# Side-chain substitutions in a nanobody directed at a bacterial aldehyde decarbonylase

A proline lodged within a helix is the most distinctive residue of the site examined here, on a bacterial long-chain fatty aldehyde decarbonylase. Its ring offers a small nonpolar surface among polar and charged neighbours. The binder was a nanobody of 112 residues. All structures and changes in binding described below were predicted, and none was measured.

Target sequence: MNALVQQDWQSFLDEVTASESKHYLWLRSLSYLEYIGYRKMVKALGYDNVNKGVYHHLTDEIQHSYMLRELAEKNFGRQKAESFSQEYQDIAEDYFQKIDGEIDAWVQKSNGAENPLYCYLLTSFIVEKRAMSVYPHYYSRLSEAPSKIIIQKIIKDESEHLSYLEGKMPLVPGFSEGQADALLAFESECFSEYLRRMQACFHRACAA

Starting nanobody: EVQLVESGGGLVQAGGSLRLSCVASGITLDDYAMAWYRQPPGNERDWVATIVYDLELYADSVKGRFTVSRDNAKNTLYLQMNSLEPEDTATYYCWDYEHSIWGQGTLVTVSS

In silico complex, binder last:
């Protein structure tokens, strides 16, 4: 992660965790990101293409979404700022759309055709790598045992998912170390924009 | 140049112990996430352990037998492996989540 993105990220977490309303919205936005991941996997993969590992991954994604949503409600109660839910959801959708678009284009060029499995593998790999930055940094700001236990479980699950995905990358035709770096750099730009838009969104939601 | 270099692998009998080291150069290790992975012969790379801040996480297959730790002053990540089993035979890699880099690996062979 470049120094600029890293600096913005730390500052963002400090601001978000200092405010009950922003912290609530942060948890809800994380829950929605997990929901998008689940939704995209279900849409991209047919029943016959879902092996045990993919099923496990699917189950974890929706469970993470549920746990984060419940954590927001239990720790902070329903916040007036939730009336801004459409905005943070749109920001999250835009982040995923940009990543999906880049990966879809790459897969089509490399394979000569669409391939939902390869798109799933690449998107999940990229997003899970991001998750292994997001959740540990967030964990470091937590002091309450119930919250730490939930985030700890998510970090463990993401570590296992990434191991599975790393093992599957050689199956993607044309994938190389150089392409991985390029996709990760592209994601980093998308995530920097995501954070900036979320910060502005949360600021507006809490000022209203 | 950013590098991770694993060492400490070797041949050991079942029930034995080994301590793996991963020395980082070109980056400063701190409280961010680092991990150990392993690749058994002819198989995919498996997660072993993750360390981040005060949190140590283990795959179920190694919990209670392996301990991950780090010494930031020495820029080194460790994996203490006790009660080794033949199923632990693999090339062990360290991983830096923040910089997305792997080491070159160190081979551990556990004989019956």
């Amino acid at each position: 992660m470049n120094a600029l993105v890293q600096q913005d990220w730390q500052s963002f977490l400090d601001e978000v965790t200092a405010s009950e309303s922003k912290h609530y919205l942060w948890l809800r936005s994380l829950s929605y990101l997990e929901y998008i991941g689940y939704r995209k996997m279900v849409k991209a993969l047919g029943y016959d293409n879902v092996n045990k590992g993919v099923y496990h991954h699917l189950t974890d994604e929706i469970q993470h979404s549920y746990m984060l949503r419940e954590l927001a409600e239990k720790n902070f109660g329903r916040q007036k700022a939730e009336s801004f839910s459409q905005e943070y959801q749109d920001i999250a959708e835009d982040y995923f759309q940009k990543i999906d678009g880049e990966i879809d284009a790459w897969v089509q060029k490399s394979n000569g055709a669409e391939n939902p499995l390869y798109c799933y593998l690449l998107t999940s790999f990229i997003v899970e790598k991001r998750a292994m930055s997001v959740y540990p940094h967030y964990y470091s700001r937590l002091s309450e045992a119930p919250s730490k236990i939930i985030i700890q479980k998510i970090i463990k699950d993401e570590s296992e998912h990434l191991s599975y995905l790393e093992g599957k990358m050689p199956l993607v035709p044309g994938f190389s170390e150089g392409q991985a770096d390029a996709l990760l750099a592209f994601e980093s730009e998308c995530f920097s924009e995501y954070l900036r838009r979320m910060q502005a969104c949360f600021h507006r939601a809490c000022a209203a | 140049e950013v590098q991770l270099v694993e060492s400490g692998g070797g041949l050991v009998q079942a029930g034995g112990s080994l301590r793996l080291s991963c020395v980082a150069s070109g980056i400063t290790l701190d409280d961010y996430a680092m991990a150990w992975y392993r690749q058994p012969p002819g198989n995919e790379r498996d997660w072993v352990a993750t360390i981040v801040y005060d949190l140590e996480l283990y795959a179920d297959s190694v919990k209670g037998r392996f301990t991950v730790s780090r010494d930031n002053a020495k820029n080194t990540l460790y994996l203490q492996m006790n009660s080794l089993e033949p199923e632990d035979t693999a090339t062990y890699y360290c991983w830096d989540y923040e910089h997305s880099i792997w080491g070159q690996g160190t081979l551990v062979t556990v004989s019956s």

Residues are numbered sequentially along each chain, rather than by an antibody convention. In the starting model, the binder's CDR2 lay against the target's Pro136, its CDR3 reached Lys129 and Met132, and its framework covered the helix bearing Lys156 and Ser159. Each variant was made from, and compared with, the best design up to that point, termed the parent.

## 1. Y53D

Tyr53, in the binder's CDR2, packed against the target's Ser140. With Y53D, the binder was predicted to bind less tightly. The variant could not be placed reliably on the target, possibly because a short, charged aspartate cannot supply the broad face of an aromatic ring.

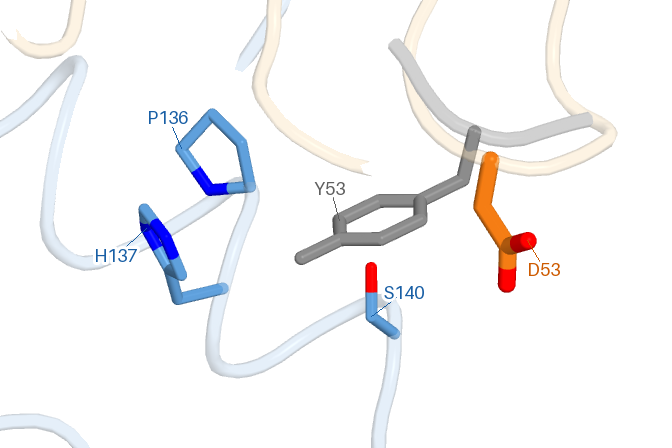
Y53D beside the target's Pro136, His137 and Ser140, with the old side chain in gray, the new one in orange and target residues in blue. These views use one predicted model apiece and draw its polar contacts as dashes; the description keeps to bonds found in a majority of the models.

## 2. E98A

Glu98, in CDR3, formed a hydrogen bond with the target's His137. According to the model, E98A probably lowered affinity. No dependable binding geometry emerged. Alanine has no side-chain acceptor, so the bond to the histidine may have been needed in this parent.

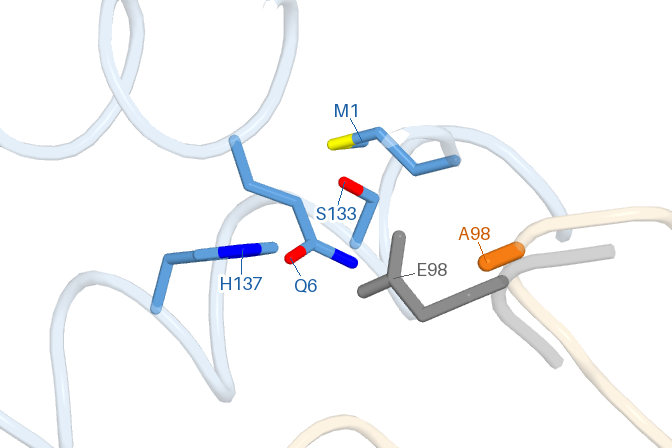
E98A with the target's Gln6, Ser133 and His137.

## 3. V52K/D54E

In CDR2, Val52 rested on the target's Pro136 and Asp54 formed a salt bridge with its Lys148. For V52K/D54E, predicted binding was lower, and the position of the nanobody became uncertain. Glutamate preserves the negative charge, which makes a long, charged lysine against the proline the likelier cause, although the substitutions were not separated.

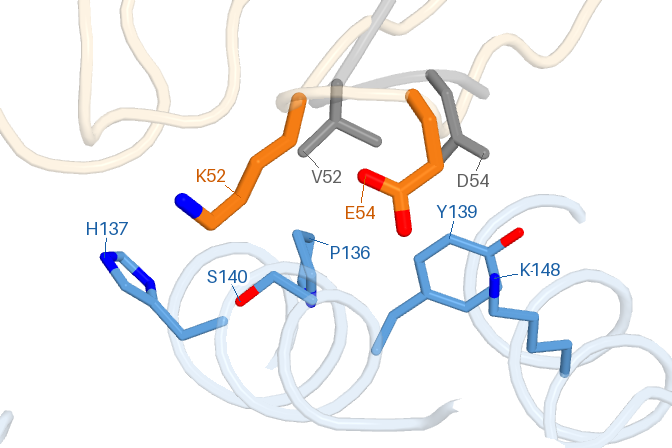
V52K/D54E with the target's Pro136, Tyr139 and Lys148.

## 4. Y53L

Y53L placed a branched, nonpolar side chain where the binder's Tyr53 had met the target's Ser140. The result was poorer predicted binding, with no well-defined complex. Since neither aspartate nor leucine had replaced tyrosine successfully, its flat ring or its hydroxyl probably mattered more than hydrophobicity alone.

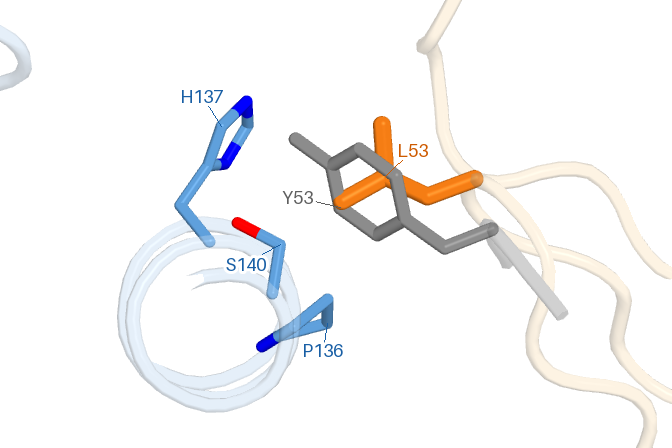
Y53L with the target's Pro136, His137 and Ser140.

## 5. Y32S

Tyr32, in CDR1, hydrogen-bonded to the target's Gln10 and packed against its His137. With Y32S, the modelled binder appeared to bind about as tightly. Serine made no persistent contact with the target, suggesting that the tyrosine's interactions had contributed little. The starting design remained the parent.

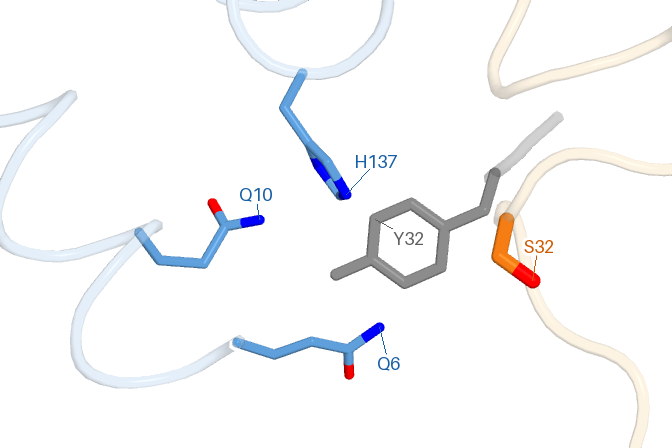
Y32S with the target's Gln6, Gln10 and His137.

## 6. Y97L

Tyr97, in CDR3, lay against the target's Met132 and Leu162. The model indicated that Y97L probably reduced affinity, and it gave no trustworthy arrangement of the chains. Leucine would seem suited to such nonpolar partners, but its branched shape or its lack of a polar group may have fitted the surroundings poorly.

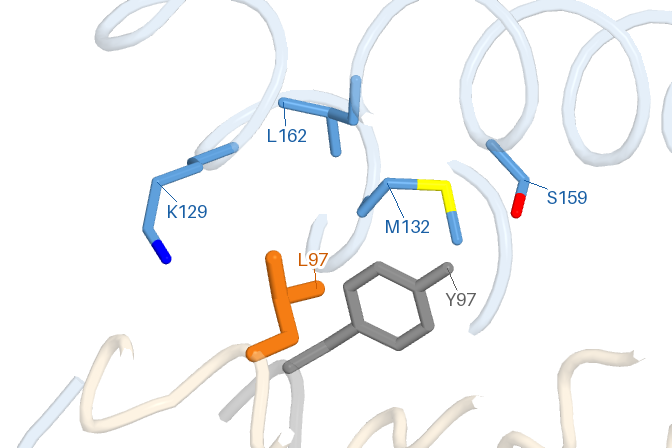
Y97L with the target's Lys129, Met132, Ser159 and Leu162.

## 7. Y32M/D54E/L57V

The binder's Tyr32 contacted the target's Gln10 and His137, Asp54 paired with its Lys148, and Leu57 of CDR2 packed against its Gln152, Ile155 and Lys156. For Y32M/D54E/L57V, computed binding was lower, and the docking was unresolved. The shorter valine may have fallen short of that helix, but the other substitutions could also have contributed.

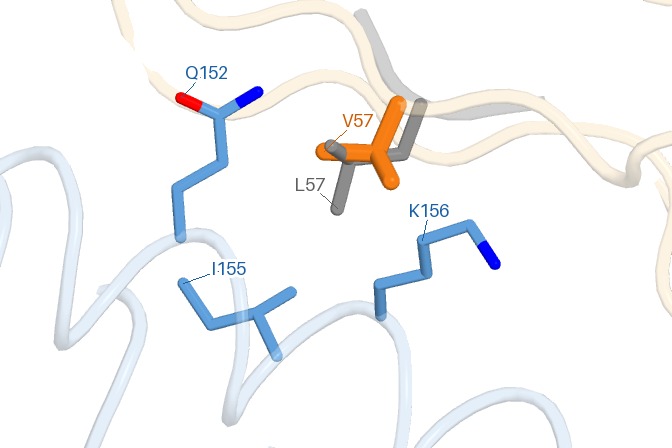
L57V with the target's Gln152, Ile155 and Lys156.

## 8. V52A/L55Y/Y58D

Within CDR2, Val52 touched the target's Pro136, Leu55 packed against its Tyr139 and Gln152, and Tyr58 grazed its Lys156. The predicted outcome of V52A/L55Y/Y58D was poorer binding, without a credible bound position. A tyrosine may have crowded the space that leucine occupied, though no single substitution could be held responsible.

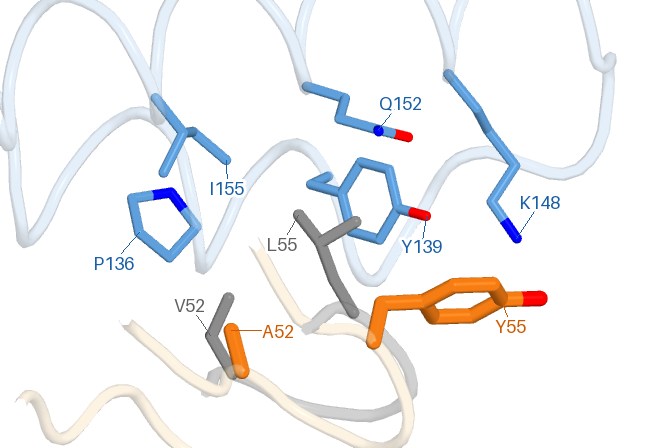
L55Y and V52A, with the variant laid onto the parent's pose, near the target's Pro136, Tyr139 and Gln152.

## 9. D96I/E98A/S100A

In CDR3, Asp96 had no stable target contact, Glu98 hydrogen-bonded to the target's His137, and Ser100 brushed its Lys129 and Leu184. With D96I/E98A/S100A, the binder was predicted to bind much more tightly, and this variant became the parent.

Ile96 and Ala98 touched the target only lightly, but the backbone of Ala100 formed a hydrogen bond with the target's Asp181. The binder's Tyr53 now packed against and hydrogen-bonded to the target's His137, and Trp95 reached its Phe125, while framework Glu44 left its Gly167. Removing two negative charges may have helped the loop settle near the acidic Asp181. E98A had been unfavourable alone, so its effect was apparently offset or altered by its companions.

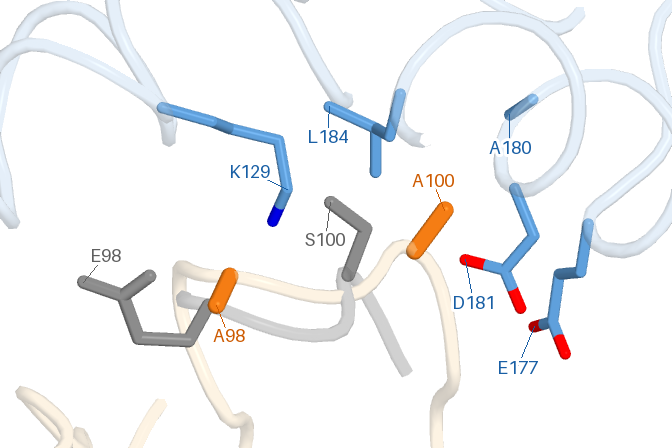
S100A and E98A, with the old binder laid onto the new pose, near the target's Lys129, Asp181 and Leu184.

## 10. A100S

A100S restored serine where the backbone of the binder's Ala100 bonded to the target's Asp181. In the model, this probably lowered affinity. The hydrogen bond disappeared, and serine only skimmed the target's Phe125, Lys129, Glu177, Ala180 and Asp181. The reversion isolated a contribution from alanine, whose methyl group may sit more readily here and so position the backbone.

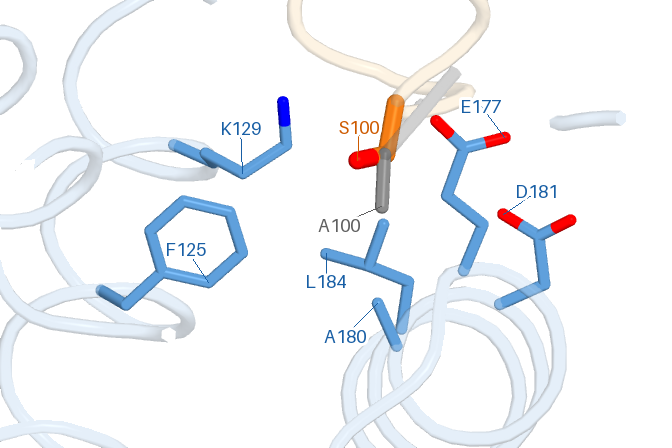
A100S with the target's Phe125, Lys129, Ala180 and Asp181.

## 11. H99N

His99, in CDR3, packed against the target's Met1 and hydrogen-bonded through its backbone to the target's Lys129. For H99N, predicted binding was essentially steady, and the parent was retained. Asparagine kept the backbone bond but lost the methionine contact, implying that the imidazole ring was dispensable.

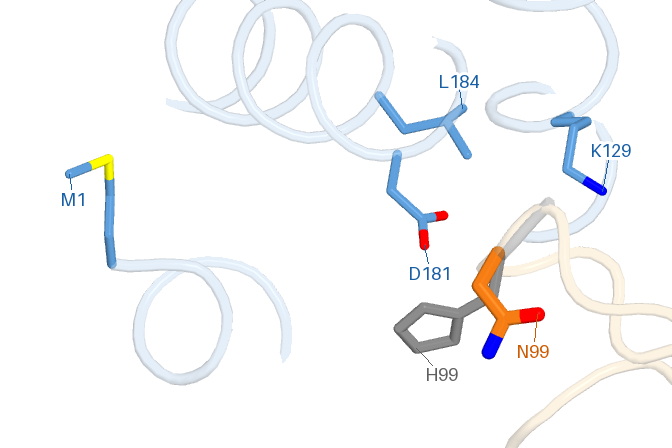
H99N with the target's Met1, Lys129 and Asp181.

## 12. V52A/H99N

The binder's Val52 lay on the target's Pro136, while His99 contacted its Met1 and Lys129. The net prediction for V52A/H99N was improved binding, and both substitutions were carried forward.

Ala52 still packed against the proline, and Asn99 kept its backbone bond while meeting the target's Leu4. The binder's Trp95 and Ala100 gained packing against the target's Glu166 and Phe125, respectively. Because H99N alone had been neutral, the gain pointed to V52A, at least alongside Asn99. A smaller side chain may have allowed a closer approach to the helix.

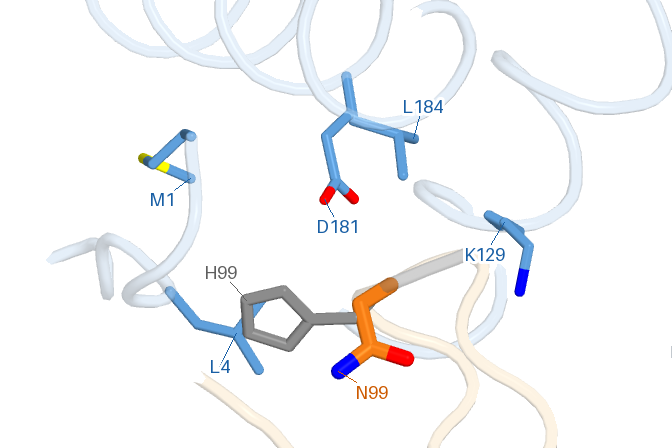
H99N with the target's Met1, Leu4 and Lys129.

## 13. A33W/Y97F

Ala33, in CDR1, lightly touched the target's Met132 and Pro136. The binder's Tyr97 packed against the target's Met132 and Leu162, hydrogen-bonded to its Ser159, and bound its Lys129 through the backbone. With A33W/Y97F, the binder was expected to bind far less tightly, and no reliable complex was obtained. Tryptophan may have been too bulky, and phenylalanine lacks the hydroxyl needed to bond with the serine, but these effects could not be distinguished.

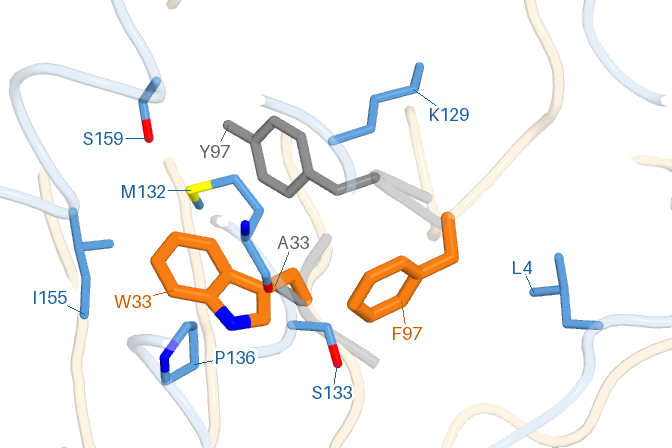
Y97F and A33W, with the variant laid onto the parent's pose, near the target's Met132, Pro136 and Ser159.

## 14. Y32R/L55F

In this parent, Tyr32 packed against the target's Leu4 and Gln6 and hydrogen-bonded to the latter, while Leu55 contacted its Tyr139, Gln152 and Ile155. According to the model, Y32R/L55F probably lowered affinity sharply, leaving the orientation of the binder undetermined. This was the second unfavourable variant with an aromatic residue at position 55, consistent with crowding, although the new charge at position 32 remained an alternative explanation.

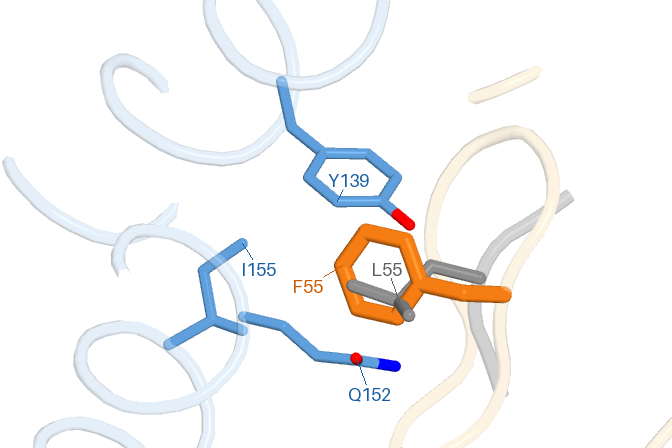
L55F with the target's Tyr139, Gln152 and Ile155.

## 15. Y97N

The binder's Tyr97 spanned the target's Met132 and Leu162, with a hydrogen bond to its Ser159 and a backbone bond to its Lys129. For Y97N, predicted binding was higher, and the variant became the parent.

Asn97 hydrogen-bonded to the backbone of the target's Lys129 and packed against that residue and Met132. The binder's Trp95 exchanged packing on the target's Glu166 for its Met132, and Ala98 formed a backbone-to-backbone bond with its Leu4. The compact amide probably made room for these adjustments while supplying a hydrogen bond that leucine, tried in an earlier parent, could not.

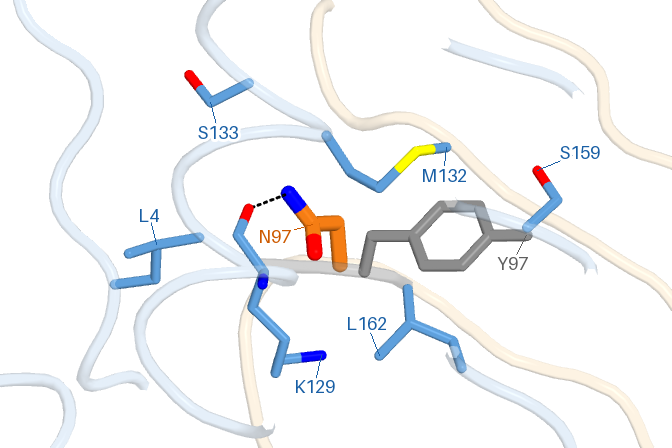
Y97N with the target's Leu4, Lys129, Met132 and Ser159.

## 16. Y53G/N97Y/A98E

The binder's Tyr53 covered the target's Pro136, His137 and Ser140 and hydrogen-bonded to the histidine. Asn97 engaged the target's Lys129 and Met132, and Ala98 paired with the backbone of its Leu4. The computed result of Y53G/N97Y/A98E was much poorer binding.

Gly53 had no lasting contact, Tyr97 resumed its former interactions, and Glu98 bonded to the target's Ser133 instead of Leu4. The binder's Trp95 moved from the target's Met132 to its Phe125 and Lys129, while Ala100 and Ile101 lost their packing. Removing the ring at position 53 and reversing Y97N probably both contributed, in keeping with the earlier single substitutions.

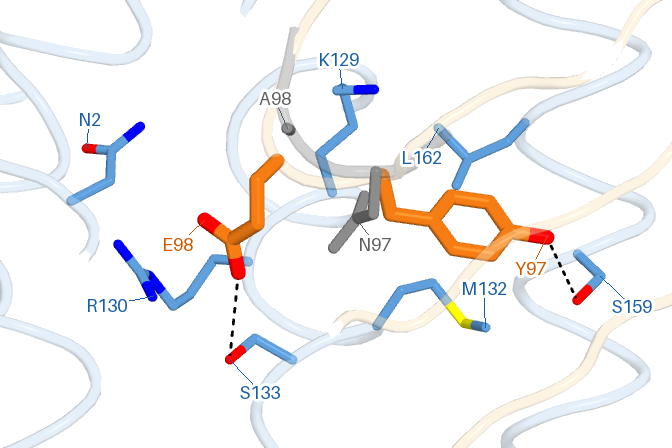
N97Y and A98E with the target's Lys129, Met132, Ser133 and Ser159.

## 17. A52S

The binder's Ala52 packed against the target's Pro136. With A52S, the binder appeared in the model to bind about as tightly, and alanine was retained. Serine kept the proline contact, whereas Tyr53 lost its own, and Asn97 gained one with the target's Leu4. Small size thus seemed more important than polarity at position 52.

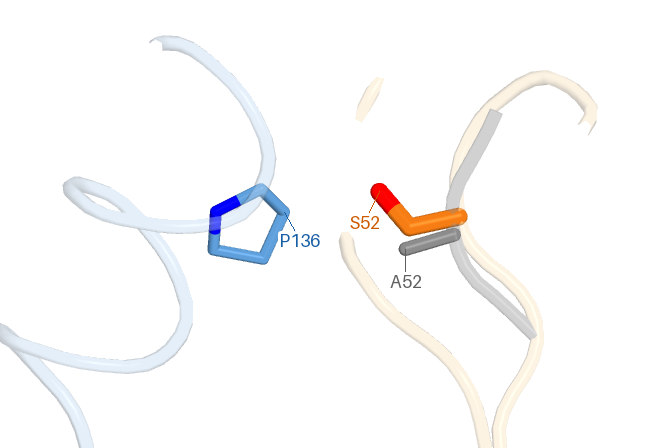
A52S against the target's Pro136.

## 18. D54L/L55P/Y58G

In CDR2, Asp54 now only grazed the target's Tyr139, Leu55 packed against its Tyr139, Gln152 and Ile155, and Tyr58 brushed its Lys156. The model indicated that D54L/L55P/Y58G probably reduced affinity greatly, and it found no convincing placement. Proline restricts the backbone and glycine loosens it, so the loop may have lost its shape as well as the leucine's packing. The individual effects were unresolved.

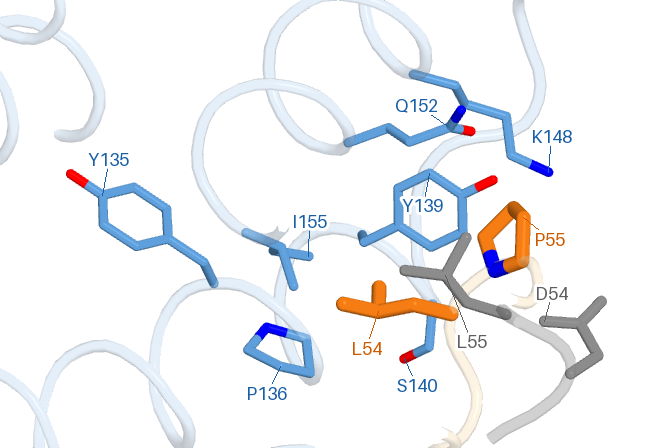
L55P and D54L, with the variant laid onto the parent's pose, near the target's Tyr139, Gln152 and Ile155.

## The best design and the preferences of the site

The best design was variant 15, carrying V52A/D96I/Y97N/E98A/H99N/S100A. It was predicted to bind far better than the starting nanobody, and its interface was modelled with confidence.

Final sequence: EVQLVESGGGLVQAGGSLRLSCVASGITLDDYAMAWYRQPPGNERDWVATIAYDLELYADSVKGRFTVSRDNAKNTLYLQMNSLEPEDTATYYCWINANAIWGQGTLVTVSS

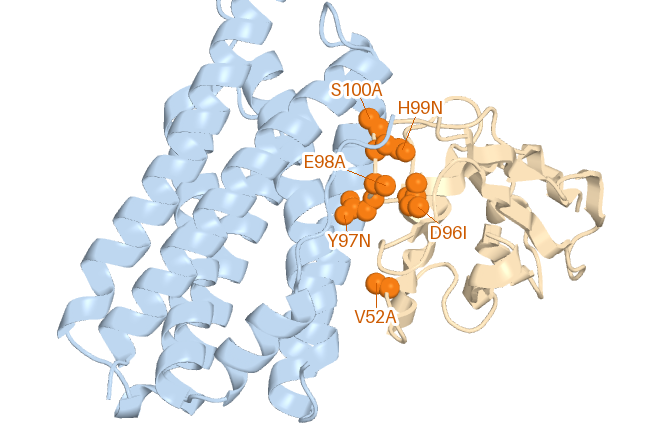
The whole final complex, with the target in pale blue, the binder in pale orange and side chains that differ from the start as orange spheres.

In CDR2, the predictions favoured a small residue, alanine or serine, at position 52 against the target's Pro136, and tyrosine at position 53 across its Pro136, His137 and Ser140. The binder's Leu55 and Leu57 covered the target's Gln152 and Ile155, and every variant altering either fared worse, though always with other substitutions present.

In CDR3, the predictions favoured compact side chains that left room for backbone hydrogen bonds. Asparagine suited position 97, beside the target's Lys129 and Met132, and alanine suited position 100, beside its Phe125 and Asp181. Ile96 and Ala98 were supported only in combination, while positions 32 and 99 each tolerated a smaller polar residue.

The binder's Tyr37, Trp47, Thr50 and Asp60 held the target helix from Lys156 to Ser163, Trp95 packed on its Met132 and Leu162, and Trp102 engaged its Glu166, but none was varied. The predictions argued against aspartate or leucine at binder position 53, leucine at 97 and serine at 100. On the weaker evidence of combined substitutions, they also disfavoured bulky residues at 33 and 52, and aromatic residues or proline at 55.